# Substitutions in a minibinder against a DUF1830 protein

The target is a DUF1830 domain-containing protein from Oscillatoriales.

Target sequence: MTLTLDQLPASYGIKKLCCYFNESDKVQVVRISNIQNWYLERVVFPQEDFLFEAPSKAELEVYQDATEGVQLLAKHSCSSLLVEEGHESKSAS

Starting binder: NNANRAYYEAMMEEIIRGVLLQARRILRRLRAMSREKQREYGPQLGVFVVEVELAIEGAKGSERLREKYLRELEDLLRELREYMREVAQ

Predicted structure:
Amino acid sequence: MTLTLDQLPASYGIKKLCCYFNESDKVQVVRISNIQNWYLERVVFPQEDFLFEAPSKAELEVYQDATEGVQLLAKHSCSSLLVEEGHESKSAS
Amino acid sequence: NNANRAYYEAMMEEIIRGVLLQARRILRRLRAMSREKQREYGPQLGVFVVEVELAIEGAKGSERLREKYLRELEDLLRELREYMREVAQ
Repeated sequence: MTLTLDQLPASYGIKKLCCYFNESDKVQVVRISNIQNWYLERVVFPQEDFLFEAPSKAELEVYQDATEGVQLLAKHSCSSLLVEEGHESKSAS
Repeated sequence: NNANRAYYEAMMEEIIRGVLLQARRILRRLRAMSREKQREYGPQLGVFVVEVELAIEGAKGSERLREKYLRELEDLLRELREYMREVAQ
């Protein structure tokens, strides 16, 4: 069981379930810091899924350790990371 | 003001508790990996060490949090650094 649910203040509206996948071969830290009074940070190993709840306005920052410092690699809108009850793989002929 | 300070302190406590829990998960996962993966990933934990250092500074900002968490956080920082040194050779 690797699901971790961080607290989200009730005033931030509807929480959405999101998933971030570390496609790289490097250890990453992901961070959300653009939501007032709410903070999320998590180490994500290579090829690991990270499930979390966040408001759709949240932005997930991705960092990696470089030579002597932390390097920001990317920002993802959490709305682009939503786990949906979608229909996957329509591979019928 | 006192309400804002109390709210900030409660939020900092949740951050600290999360850091401590994550550290246990990280070390357990690393130690279950092959030696090759530990040597590759272990030294990269520098980004998490920064998180622990920030939690230590956060704990120092409140007498209650300092009393409750500072020793454990400092022990964690030492353990992480020892692990990183150990797997690097």

All structures and binding outcomes here are computed predictions rather than laboratory measurements.

## 1. G46→N

Q: What does G46→N do in the binder's second helix?

A: The variant is predicted to bind more tightly and becomes the running best. Glycine only grazes target D65, whereas asparagine rests against it and adds a hydrogen bond. That pairing probably outweighs the contact lost between binder M11 and target N37.

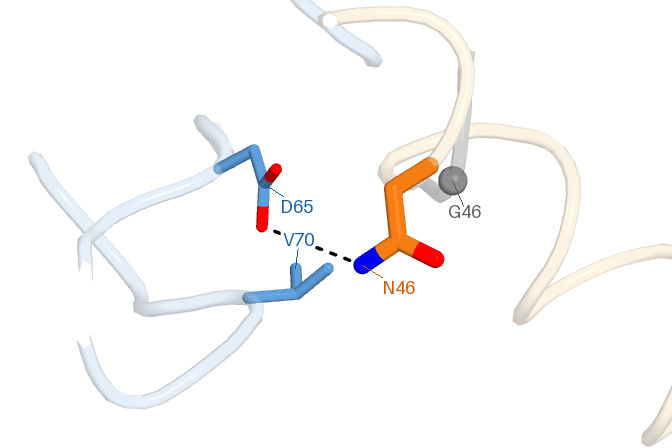
G46→N near target D65 and V70, with the old residue gray, the new one orange and target residues blue. Each close-up shows one of several predicted models, with close polar atoms joined by dashes; some don't hold up in repeat predictions, and the text doesn't count them.

## 2. L30→K

Q: How does L30→K fare in the first helix?

A: It is inferior by the score. Leucine lies against target F45, while lysine finds no lasting partner, suggesting that this aromatic ring prefers a nonpolar neighbor. Binder V50 also loses target V70.

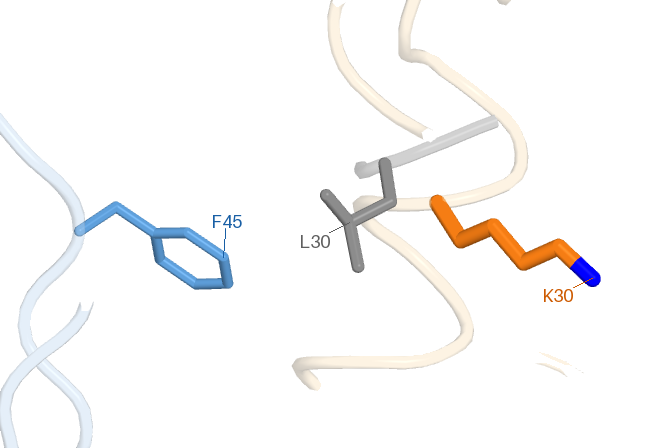
L30→K beside target F45.

## 3. Q38→A

Q: What follows from Q38→A in the second helix?

A: Predicted binding weakens. Neither side chain holds a contact with the target, so the effect may be indirect. Binder L30 and V47 lose target F45 and V27, respectively, and binder N46 loses its hydrogen bond to target D65.

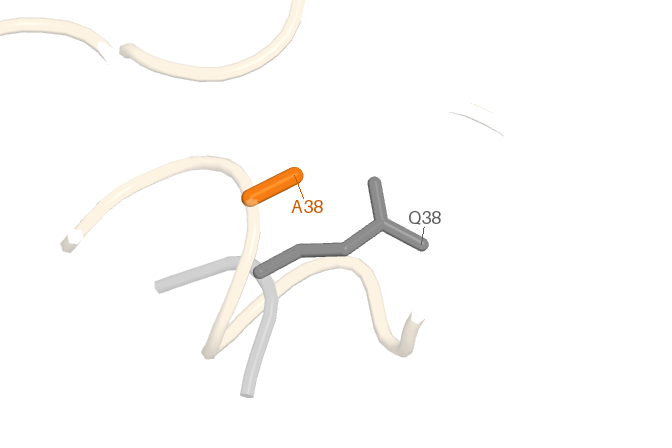
Q38→A, with no target residue close enough to draw.

## 4. N46→F

Q: What happens with an aromatic ring in the second helix, N46→F?

A: This variant is predicted to bind more weakly. Phenylalanine leaves target D65 for target V70, and binder I26 gains target F45. These nonpolar contacts apparently fail to repay the lost hydrogen bond.

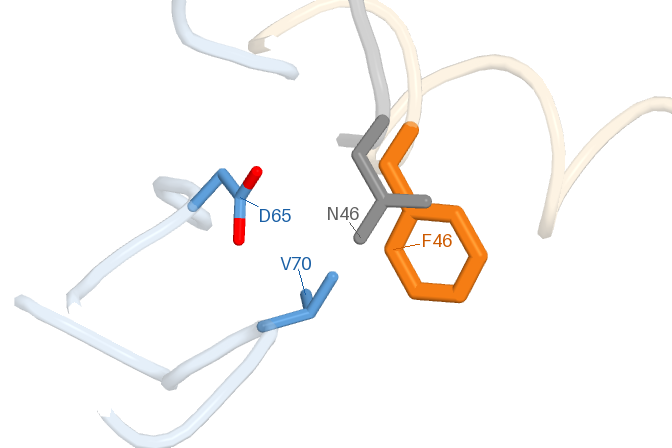
N46→F with target D65 and V70.

## 5. Q44→L

Q: How does the second helix take Q44→L?

A: The result is far inferior by the score. Glutamine sits against target K26 and V27 and hydrogen bonds to the latter's backbone. Leucine's side chain cannot make that bond, which may be why the binder has no reliable modelled placement.

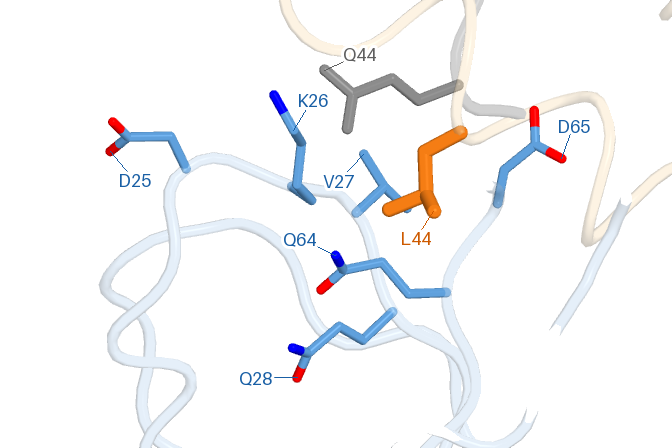
Q44→L laid onto the earlier pose, with target D25, K26, V27, Q28, Q64 and D65.

## 6. I26→A

Q: What does a smaller side chain, I26→A, do in the first helix?

A: The variant is predicted to bind far more tightly and becomes the running best. Isoleucine touches target V43, while alanine touches both V43 and F45, perhaps because less bulk lets the helix settle closer.

Binder Q22, R25 and F48 gain target E41, V43 and V29, respectively. In exchange, binder V47 loses target V27 and Q64, and binder E51 stops resting on target E41.

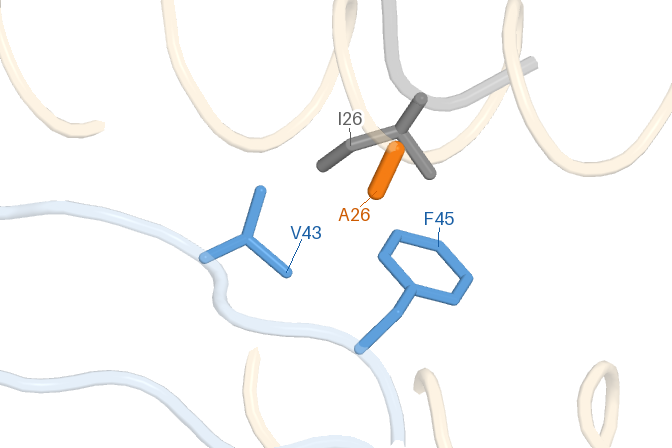
I26→A beside target V43 and F45.

## 7. E51→Y

Q: What is the effect of E51→Y in the second helix?

A: Predicted binding is much weaker. Glutamate sits near the similarly charged target E41. Tyrosine removes that pairing and meets target V29, R31 and Y63, while binder Q22 gains contact with target V43. These contacts look favorable and do not explain the drop.

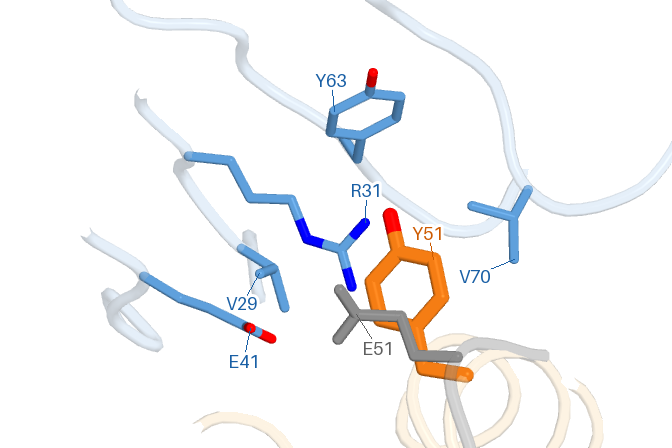
E51→Y among target V29, R31, E41, Y63 and V70.

## 8. R25→E

Q: How does a charge reversal in the first helix, R25→E, compare?

A: It is about level by the score, so the running best keeps R25. Arginine leans on target V43 but lies near the positive target R42. Glutamate ends that repulsion yet hardly reaches V43, and binder E40 now sits near the likewise negative target D25. The effects may cancel.

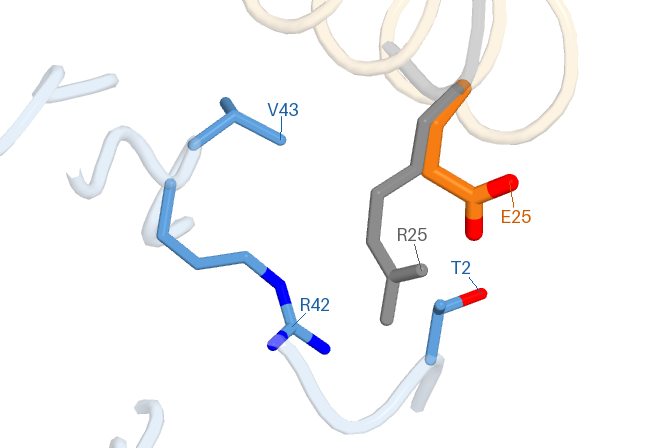
R25→E with target T2, R42 and V43.

## 9. Q44→W

Q: What about a large aromatic in the second helix, Q44→W?

A: The variant is predicted to bind far more weakly, and its position on the target is uncertain. As with leucine, a plausible cause is losing glutamine's fit against target K26 and the backbone of target V27.

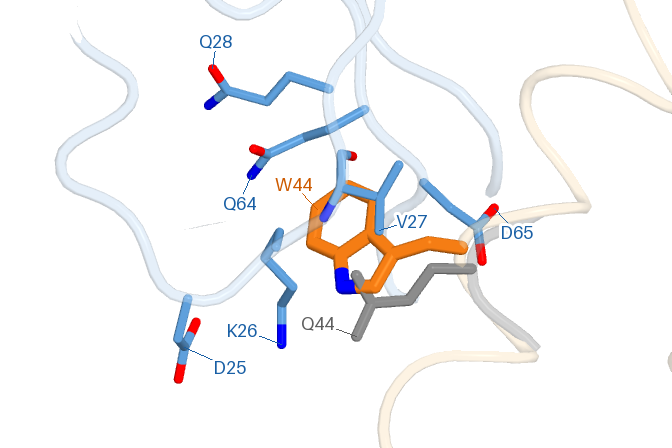
Q44→W laid onto the earlier pose, with target D25, K26, V27, Q28, Q64 and D65.

## 10. A26→L

Q: Where does A26→L, in the first helix, rank?

A: By the score, it is far inferior. Leucine still touches target V43 and F45, but binder Q22 loses its hydrogen bond to the V43 backbone, and binder R25 loses V43 too. Binder V47 and E51 regain target Q64 and E41, contacts also seen with isoleucine here. Both larger residues seem to crowd this spot.

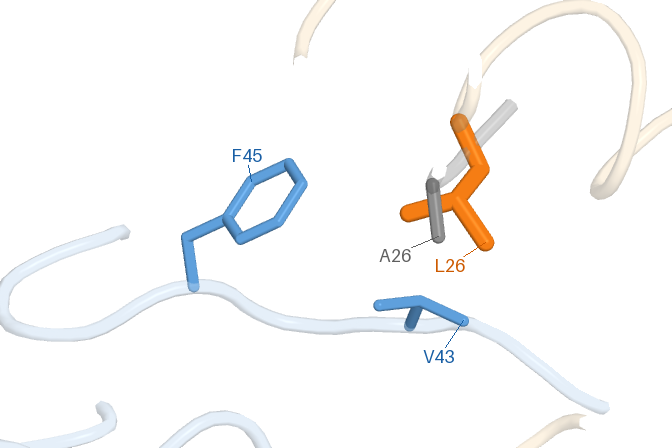
A26→L beside target V43 and F45.

## 11. F48→W

Q: What does enlarging a second-helix ring with F48→W do?

A: Much weaker binding is predicted, with no dependable arrangement of the complex. Phenylalanine lies across target V29 and V43, where tryptophan may be too large to fit.

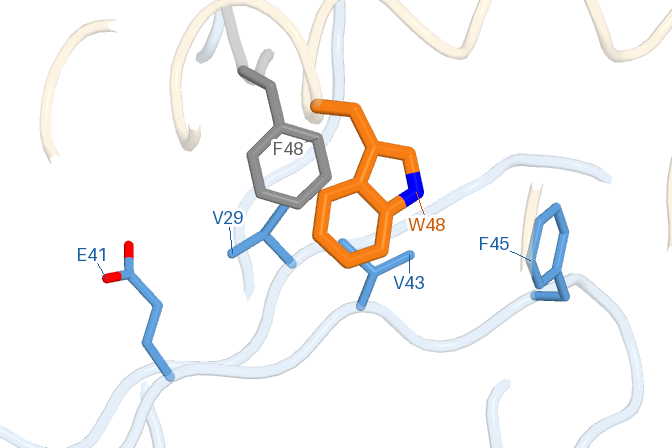
F48→W with target V29, E41, V43 and F45.

## 12. I15→N/G18→N/R25→W

Q: How does I15→N/G18→N/R25→W, all in the first helix, perform?

A: The combination is far inferior by the score. Binder position 15 trades nonpolar contact with target Y39 for a hydrogen bond. Binder N18 also meets Y39, where glycine only skimmed target E41, and binder W25 covers target R42 and V43 without arginine's charge. Binder E40 again nears target D25. No single substitution can be blamed.

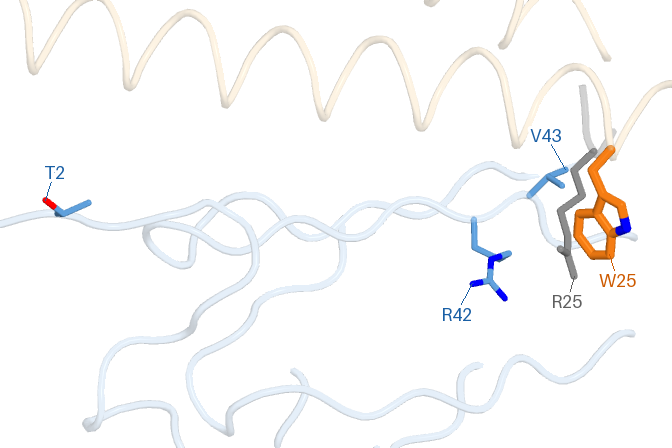
R25→W with target T2, R42 and V43.

## 13. E14→L/F48→H/E51→F

Q: What comes of E14→L/F48→H/E51→F, spanning both helices?

A: This variant is predicted to bind more tightly, and all three substitutions join the running best. In the first helix, E14 scarcely reached target Y39, whereas L14 meets target N37 and W38. In the second, H48 keeps phenylalanine's partners, target V29 and V43. Binder F51 removes a negative charge near target E41 and nestles among target V29, R31, E41 and Y63.

Binder M11 gains target S33 and binder V47 gains target Q64 and D65, while binder A26 loses target F45. Broader nonpolar contact may help, but the credit cannot be divided, and tyrosine alone at position 51 fared poorly with similar contacts.

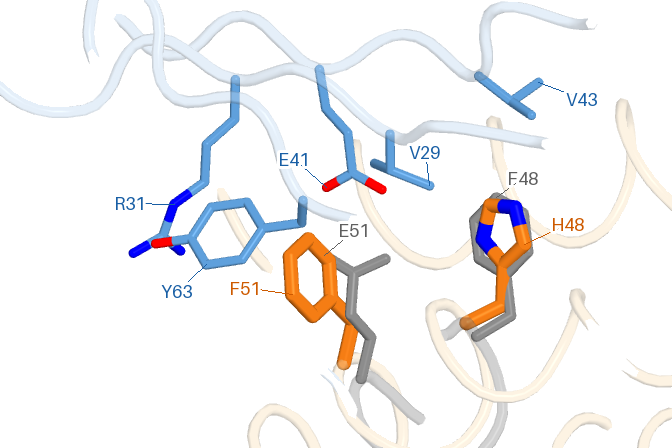
E51→F and F48→H among target V29, R31, E41, V43 and Y63.

## 14. Q22→N

Q: What does a shorter first-helix amide, Q22→N, do?

A: Predicted binding is essentially unchanged, and Q22 stays. Glutamine hydrogen bonds to the backbones of target E41 and V43. Asparagine keeps the V43 backbone bond and still bonds to E41, so it seems to do a similar job. Binder L14 loses target W38.

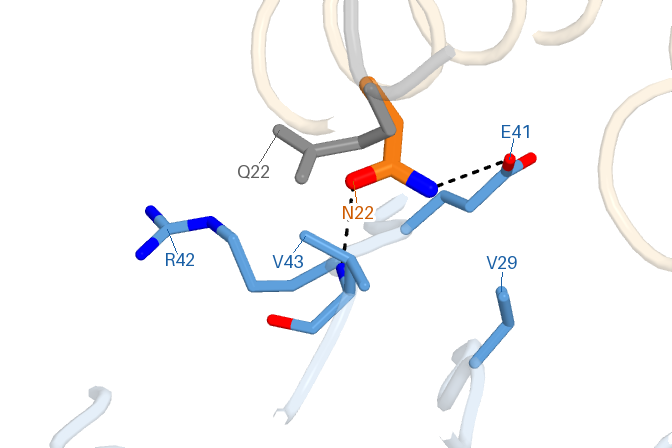
Q22→N with target V29, E41, R42 and V43.

## 15. R25→E

Q: How does R25→E fare in the present running best?

A: It roughly ties by the score and is not kept. Relief from repulsion with target R42 may be offset by losing arginine's close contact with target R42 and V43. Binder V47 gains target Y63, while binder Q22 loses its bond to the backbone of target E41.

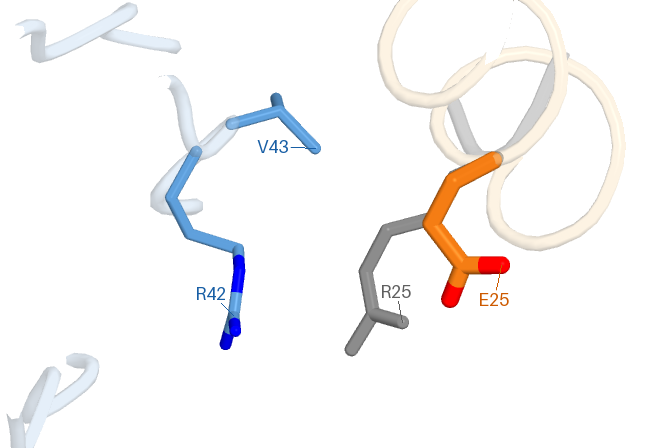
R25→E beside target R42 and V43.

## 16. R25→L/N46→Y/F51→K

Q: What does R25→L/N46→Y/F51→K do across the two helices?

A: The variant is predicted to bind far more weakly and cannot be placed with confidence. It replaces the arginine against target V43, the asparagine bonded to target D65 and the ring beside target R31. Lysine might repel R31, but the individual effects are unresolved.

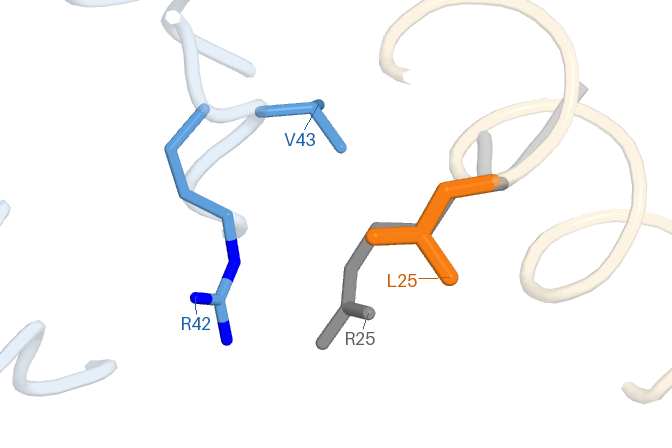
R25→L laid onto the earlier pose, with target R42 and V43.

## What this target wants from a binder

The overall best is variant 13, which carries E14→L/I26→A/G46→N/F48→H/E51→F and is predicted to bind far more tightly than the start.

Final binder: NNANRAYYEAMMELIIRGVLLQARRALRRLRAMSREKQREYGPQLNVHVVFVELAIEGAKGSERLREKYLRELEDLLRELREYMREVAQ

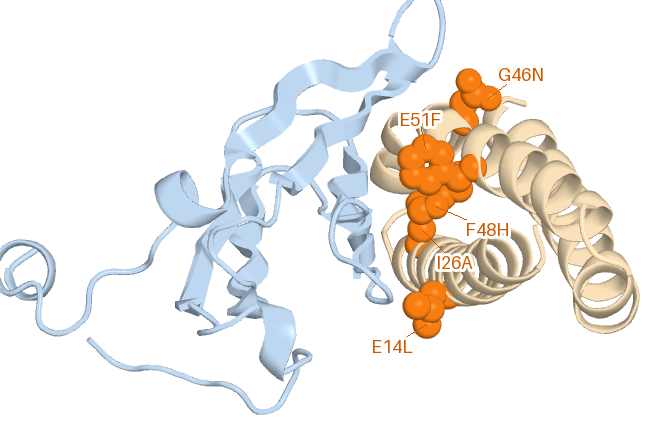
The final complex, with the target pale blue, the binder pale orange and side chains that differ from the start as orange spheres.

The predictions favor a largely nonpolar face over target V27, V29, V43 and F45. On the binder, that means a small alanine at 26, leucine at 30 and a single ring at 48, supported by M33, Y41 and V47. Binder L14, H48 and F51 are favored as a set.

They also favor amide side chains for hydrogen bonding: binder Q44 to the backbone of target V27, binder N46 to target D65, and glutamine or asparagine at 22 to target E41 and V43. The sign of the charge at binder position 25 matters little.

The binder changes they disfavor are bulk at 26, lysine at 30, alanine at 38, leucine or tryptophan at 44, phenylalanine at 46, tryptophan at 48 and tyrosine introduced alone at 51.